The starting design was a 74-residue minibinder folded into two helices joined by a loop. Its target was a lipocalin-like domain-containing protein from Bacteroidota, possibly a single domain of a larger protein.

Target sequence: MHIRTLFTALCTMLLFASCSNNDDDVVAPPVDPNAPSSGTWKVAQFSERNEDHTSEFNGYTFTFSSTGTASALKGSVTANGTWSITNNSARFNIDFGAKSDANKPLGELTDDWRIISVSSTRIQLTDDNTSSAEVLTFTKI

Starting design: DISYIYYSVLSIMIKIFERQLKNYLEDLEVFRRLYKKGYLSKKKRNKKRKRLRKQLAILKFMKKQIIFVLKNPP

Predicted starting complex, target first:
């Protein structure tokens, strides 16, 4: 086998590997996958189709345990769900139950979100379709 | 040495494949959990299923490239 043919096979695989996530056109900045499990978080932005719904989460605080438990606290009431980061830090998955009127506002957070960024102070998420303008941002308290 | 280069490139190709396979399996697991619980709308589910099928097709192509390299040693 010629060295040129071998290098072509490798380059072809690298191109296809980069194409596996092109359903979203977002260029992802660095992601620290351990950052969410430190500290307490609040919803800094939640919007859908350019409508701001952030105030629905007033009074809620969130923790994301290293074992995959997500907890939401408002007043004396705690609700538990799950979270994970998957797909080589491309996905932030949240499950607080079904998206239903009976489970608002927490059910609105249930999705396999696409990561825009994850740092020690901010978690920025969007849906699979950036044209829907769905945005979810957590900031550390 | 062509033999050293051959095995180095093959090793890199296998690592790329294994990483992509791991990513696919993780996404499939999350998809099945959310779909089984009925939390996703049918439109959102179908879009995510289409993405998974594309990822699987890419994995099948990567496998073919690795097999081609294996069949053509120095």
């Amino acid at each position: 086998m010629h060295i040129r043919t071998l290098f072509t096979a490798l380059c072809t695989m690298l191109l296809f590997a980069s194409c596996s996530n092109n359903d979203d056109d977002v260029v992802a900045p660095p992601v620290d996958p351990n950052a969410p499990s430190s500290g307490t978080w609040k919803v800094a932005q939640f919007s859908e189709r350019n409508e701001d719904h952030t105030s629905e989460f007033n009074g809620y605080t969130f923790t994301f345990s290293s074992t995959g438990t997500a907890s939401a606290l408002k007043g004396s009431v705690t609700a538990n769900g799950t979270w994970s980061i998957t797909n080589n830090s491309a996905r932030f998955n949240i499950d607080f139950g079904a998206k239903s009127d009976a489970n608002k506002p927490l059910g609105e957070l249930t999705d396999d979100w696409r990561i825009i960024s994850v740092s020690s102070t901010r978690i920025q998420l969007t849906d699979d379709n950036t044209s829907s303008a769905e945005v979810l941002t957590f900031t550390k308290i | 040495d062509i033999s050293y280069i051959y095995y180095s490139v093959l090793s890199i190709m296998i690592k790329i494949f294994e990483r992509q396979l791991k990513n696919y399996l993780e996404d499939l697991e999350v998809f099945r959990r959310l779909y089984k619980k009925g939390y996703l709308s049918k439109k959102k589910r179908n879009k995510k299923r289409k993405r998974l099928r594309k990822q699987l097709a890419i994995l099948k192509f990567m496998k073919k490239q690795i097999i081609f390299v294996l069949k053509n040693p120095p």

At one end of the binder, nonpolar residues such as V9, M13, I16, F61 and M62 lay against the target's greasy N-terminal helix. Further along, binder N23, E26 and D27 met the target around T86 and N87. Near the binder's loop, K37, K44, K48 and R51 paired with an acidic target surface that included D95, D111, D112 and D128.

All structures and binding outcomes here were computed, and none was checked by experiment. Each variant was compared with the parent sequence, the best design up to that point.

The first variant, K47H + R51T, was expected to reduce affinity sharply. Both edits were in the second helix, where K47 had only grazed target D128 and N129 but R51 had formed salt bridges with target D112 and D128. No reliable bound arrangement emerged. Threonine is short and neutral, so losing those bridges was a plausible cause.

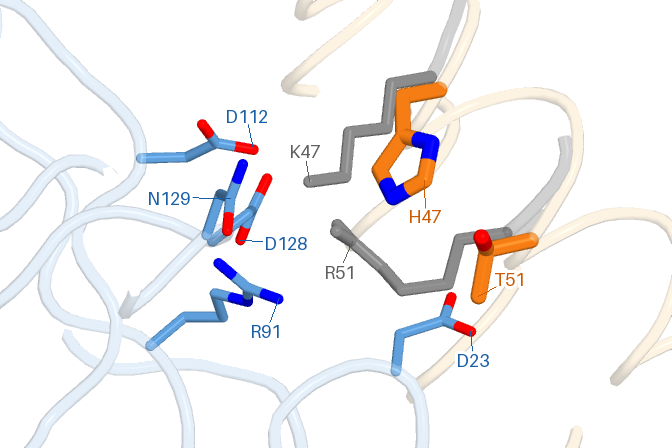
R51T and K47H laid onto the parent's pose near target R91, D112, D128 and N129, with old side chains gray, new ones orange and target residues blue. Here and below, any dashes link polar atoms that lie close in one sampled model; the text follows the consensus of the predictions, so the two can differ.

D27Q + R51M was predicted to destabilize the complex severely, and its placement was also uncertain. In the first helix, D27 had hydrogen-bonded to target N87. Methionine kept much of arginine's length but none of its charge. Together these variants suggested that position 51 needed a cation, despite target R91 nearby, although neither changed it alone.

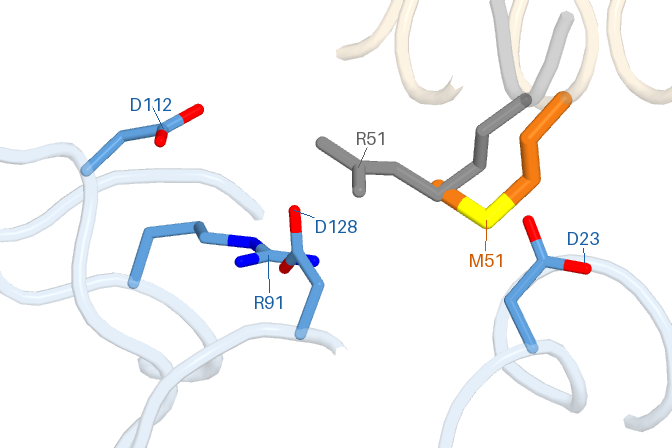
R51M laid onto the parent's pose near target R91, D112 and D128.

For D27K + L34A, the prediction was a large reduction in affinity, with no dependable pose. Lysine reversed the charge beside target N87 and may have been repelled by target R91. Alanine removed most of the first-helix side chain that had rested on target D112.

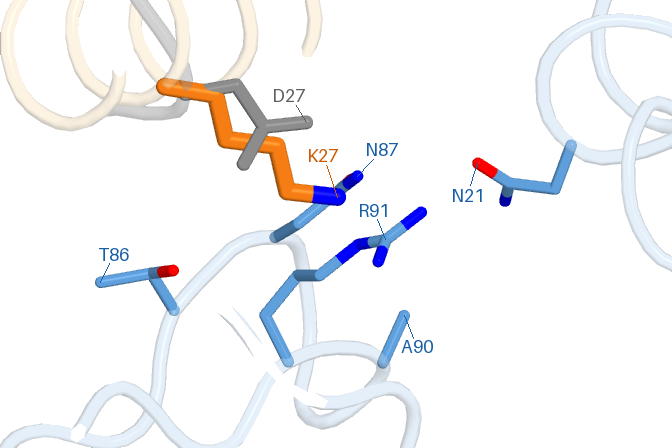
D27K laid onto the parent's pose near target T86, N87 and R91.

E26R + L40I was expected to destabilize the complex greatly. E26 had lain against target T86 and hydrogen-bonded to the backbone of target N87, while L40, in the loop, had only brushed target D111. The variant could not be placed with confidence. Glutamate accepts hydrogen bonds and arginine donates them, so the backbone bond was perhaps the costlier loss.

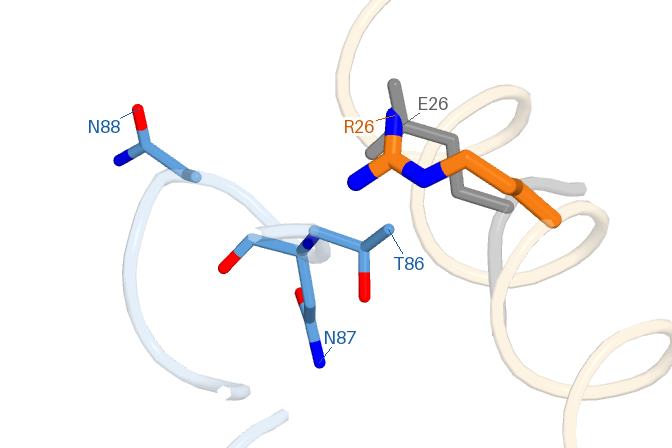
E26R laid onto the parent's pose near target T86, N87 and N88.

Y39S + K54R left predicted affinity essentially unchanged and was not kept. In the loop, Y39 had covered target D95, G97, A98 and T110, whereas serine made only glancing contact. On the second helix, R54 gained a salt bridge with target D23. That gain may have offset the lost packing, or neither edit mattered much.

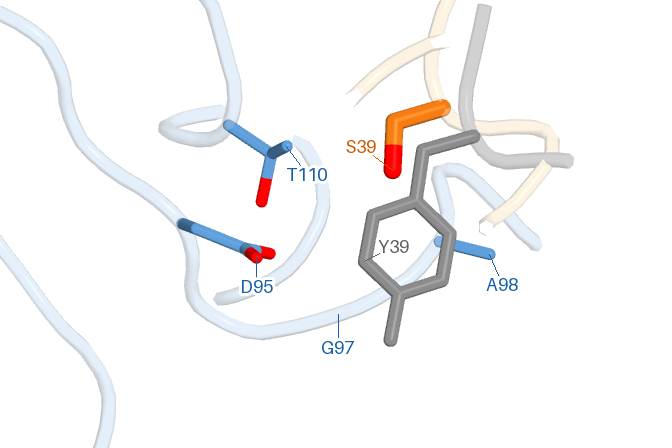
Y39S beside target D95, G97, A98 and T110.

N23H + V69K was predicted to reduce affinity steeply, and no convincing complex formed in the model. N23 had touched target N87 and hydrogen-bonded to the backbone of target N88. V69, at the end of the second helix, had rested on target M1 and L6. A bulkier ring at the polar site or a charge at the greasy one could each have been responsible.

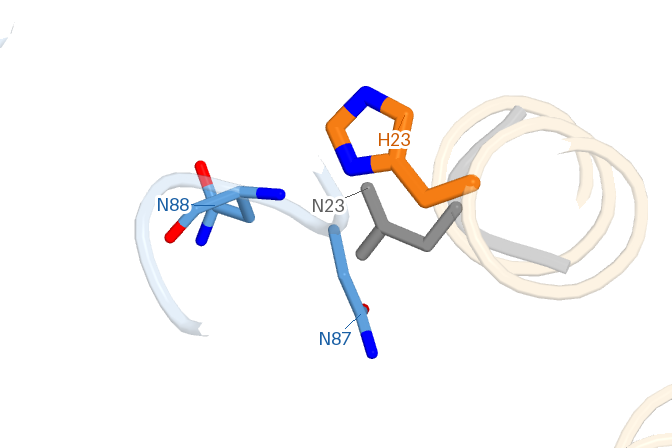
N23H laid onto the parent's pose near target N87 and N88.

With R19E + E26W, strong destabilization was predicted and the binding position was unresolved. R19, on the first helix, had made little contact beyond skimming target N88. Tryptophan, like arginine earlier, lacked the carboxylate that probably anchored position 26 to the target backbone.

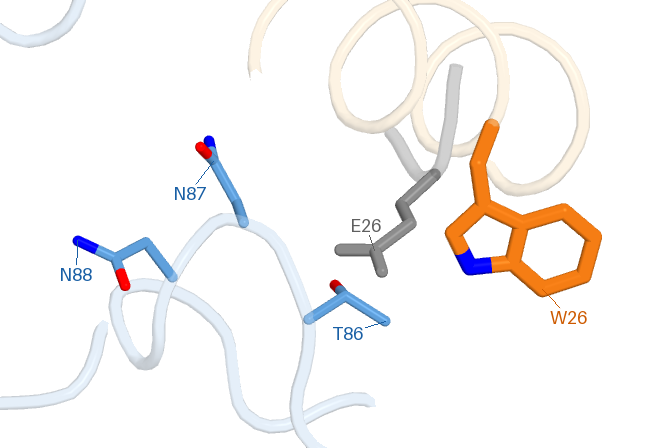
E26W laid onto the parent's pose near target T86, N87 and N88.

L34I + Y39R was expected to enhance affinity. Position 34 shifted its contact from target D112 to D95. R39 preserved tyrosine's packing, added a salt bridge with target D95, and formed a backbone hydrogen bond with target K99. Arginine's long stem and charged tip seemed well suited to this acidic spot, though the edits were not separated. Both were carried into the new parent sequence, in which binder V30 and Y35 also touched target D112.

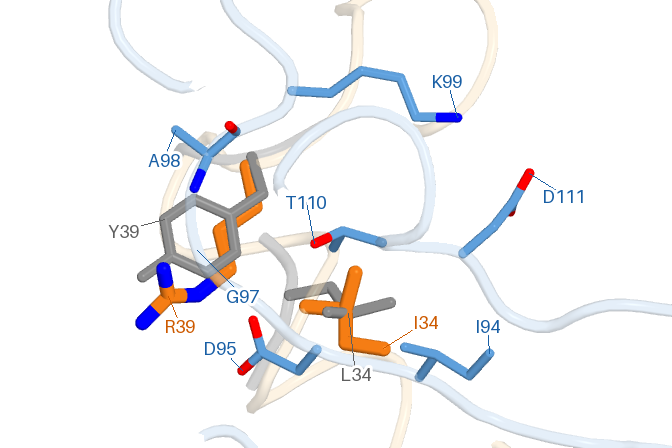
Y39R and L34I beside target D95, G97, A98, K99 and T110.

Next, I34F + K63M was predicted to destabilize the complex. The phenyl ring spread across target D95, D111 and D112, while binder V30 and Y35 lost their hold on that last aspartate. Position 63, on the second helix, had no lasting contact before or after. The contacts did not reveal which edit was responsible.

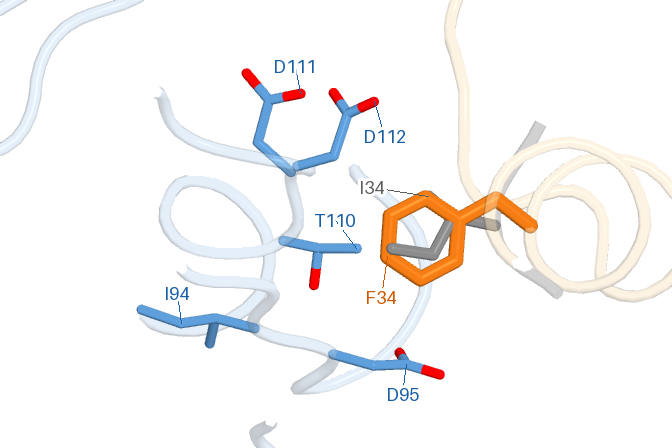
I34F beside target D95, D111 and D112.

Reduced affinity was expected for R39Q + K44F. Glutamine retained only the contact with target A98. On the second helix, F44 leaned on target K99 and D111 but gave up lysine's salt bridges with target D111 and D127. Binder K47 and K48 picked up bridges to those aspartates, apparently too little to compensate for removing two cations.

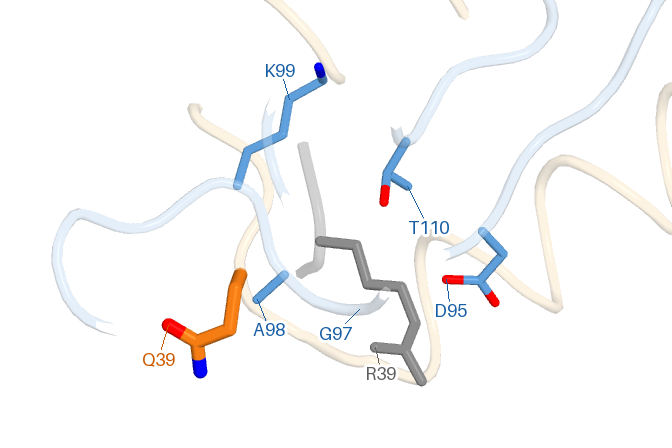
R39Q beside target D95, G97, A98, K99 and T110.

M13R + V30Y brought a major predicted destabilization, with no trustworthy pose. Binder M13 had nestled against target A9, L10 and M13, a poor environment for a charge. V30, also on the first helix, had sat against target N93 and D112, where tyrosine may have been too large.

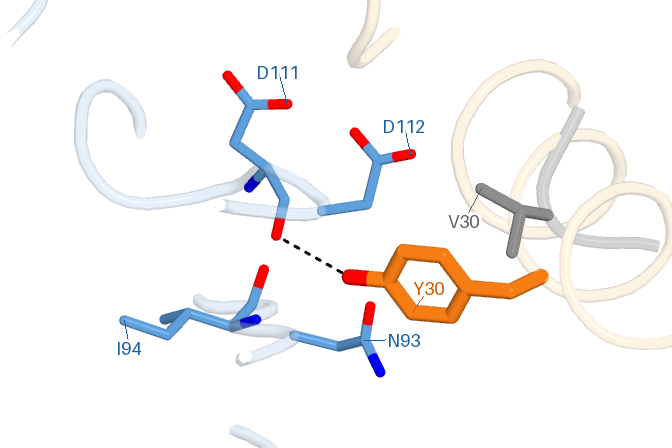
V30Y beside target N93, D111 and D112.

I5W + E26H was expected to reduce affinity heavily and likewise lacked a settled pose. Near the start of the first helix, I5 had touched target I3 and F7, and tryptophan may have crowded them. Histidine became another replacement for E26 to fare poorly, again pointing toward the carboxylate.

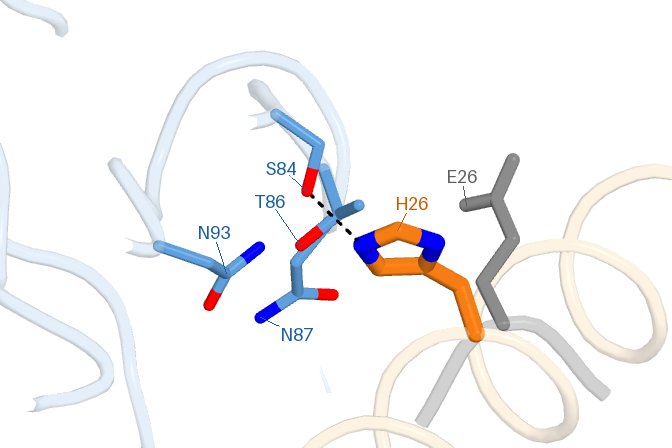
E26H beside target T86, N87 and N93.

N23Y + I66V was predicted to destabilize the complex. Tyrosine touched target N88 as well as N87, and the smaller valine on the second helix still reached target M13. Binder V30 lost contact with target D112, but these modest changes did not clearly explain the result.

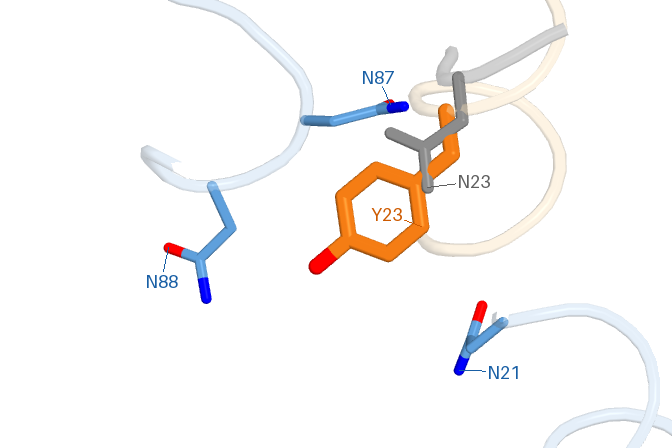
N23Y beside target N21, N87 and N88.

For I12V + N23Q, the expected reduction in affinity was large. On the first helix, V12 settled against target L10, which isoleucine had only grazed. Q23 exchanged asparagine's packing on target N87 for faint contacts with target N21, N87 and N88. Binder K54 gained a bridge to target D23, and V30 again left target D112. Asparagine may have fitted this site best, but the size of the loss remained unexplained.

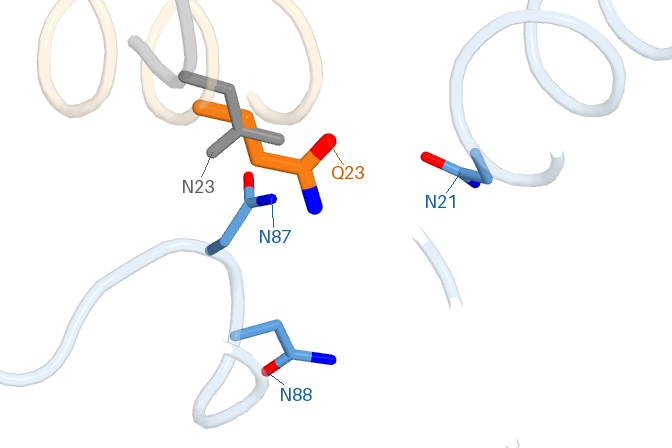
N23Q beside target N21, N87 and N88.

Y35K + R39S was predicted to destabilize the complex markedly, leaving no credible pose. Y35, late in the first helix, had hydrogen-bonded to target D112, and R39 had bridged to target D95. Serine at 39 had been tolerated alongside K54R, so the damage may have come from K35 or from losing both contacts together.

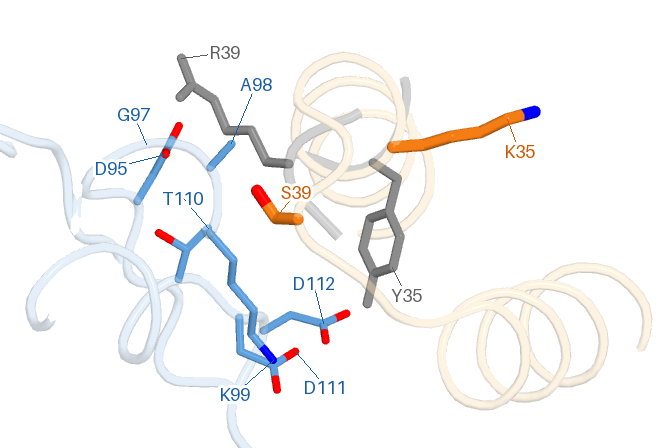
R39S and Y35K beside target D95, A98, T110 and D112.

I34F + K47Y was expected to enhance affinity greatly. K47 had scarcely reached target N129, whereas Y47 lay against target D128 and N129 and hydrogen-bonded to both the side chain and backbone of that aspartate. F34 again covered target D95, D111 and D112, as binder V30 and Y35 lost contact with the last. Binder D27 gained a salt bridge with target R91, and binder K48 engaged target D111 and D112. Since I34F had fared worse with K63M, tyrosine was the likelier source of the gain, though it was never tried alone. Both edits entered the parent sequence.

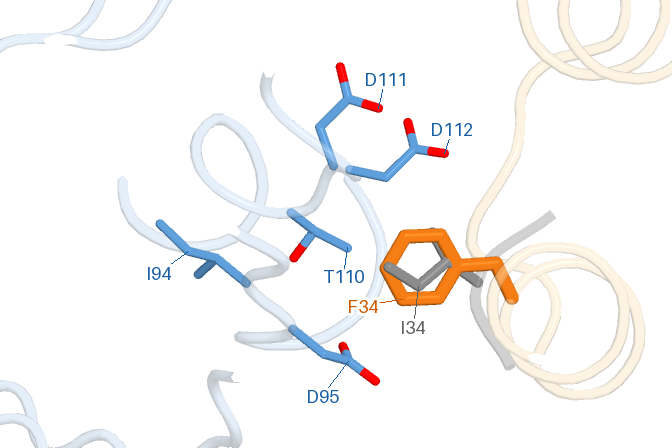
I34F beside target D95, D111 and D112.

V30R + N46K was predicted to reduce affinity substantially. Valine had simply rested on target N93. Arginine added hydrogen bonds to target T86 and N93 and a salt bridge with target D112, but came close to the like charge of target R91. Position 46, on the second helix, stayed clear of the target. Binder N23 and E26 lost packing on target N87 and T86, respectively, and Y47 lost its bond to the target's D128 side chain. The new contacts seemed to have come at the expense of better ones.

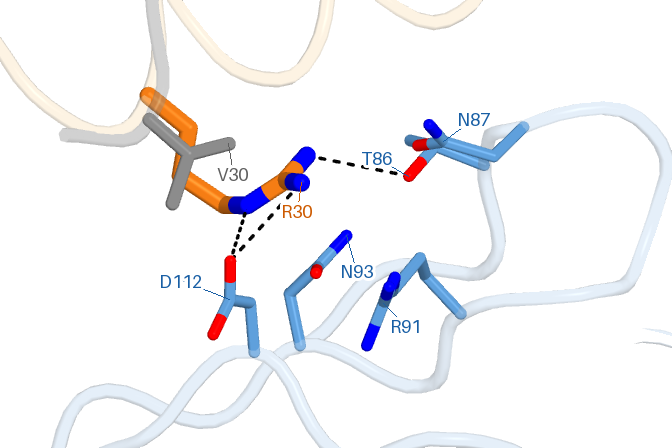
V30R beside target T86, R91, N93 and D112.

The best design overall carried L34->F, Y39->R and K47->Y. Its modelled interface was confident, and it was expected to enhance affinity greatly over the start.

Final design: DISYIYYSVLSIMIKIFERQLKNYLEDLEVFRRFYKKGRLSKKKRNYKRKRLRKQLAILKFMKKQIIFVLKNPP

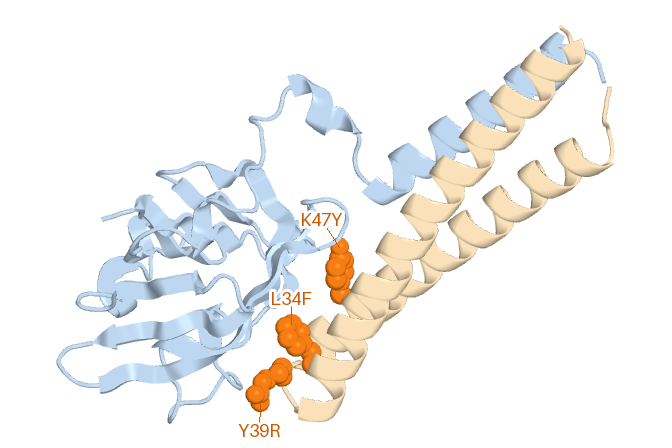
The whole final complex, with the target pale blue, the binder pale orange and the side chains changed from the start as orange spheres.

Because edits always came in pairs, the preferences at single positions remained inferences. Against the target's N-terminal helix, the predictions favored nonpolar binder residues such as I5, M13 and V69, and disfavored charges at 13 and 69. Around target T86, N87, R91 and N93, they favored asparagine at binder position 23, acidic side chains at 26 and 27, and a compact valine at 30. Larger or positively charged replacements there fared poorly.

On the target's acidic surface, the predictions favored keeping binder R39, K44 and R51 positive, in company with K37 and K48, and disfavored neutralizing 51 in particular. Positive charge was not favored everywhere on that surface, however. The best design covered the aspartates with phenylalanine at 34 and used tyrosine at 47 to pack against and hydrogen-bond with target D128.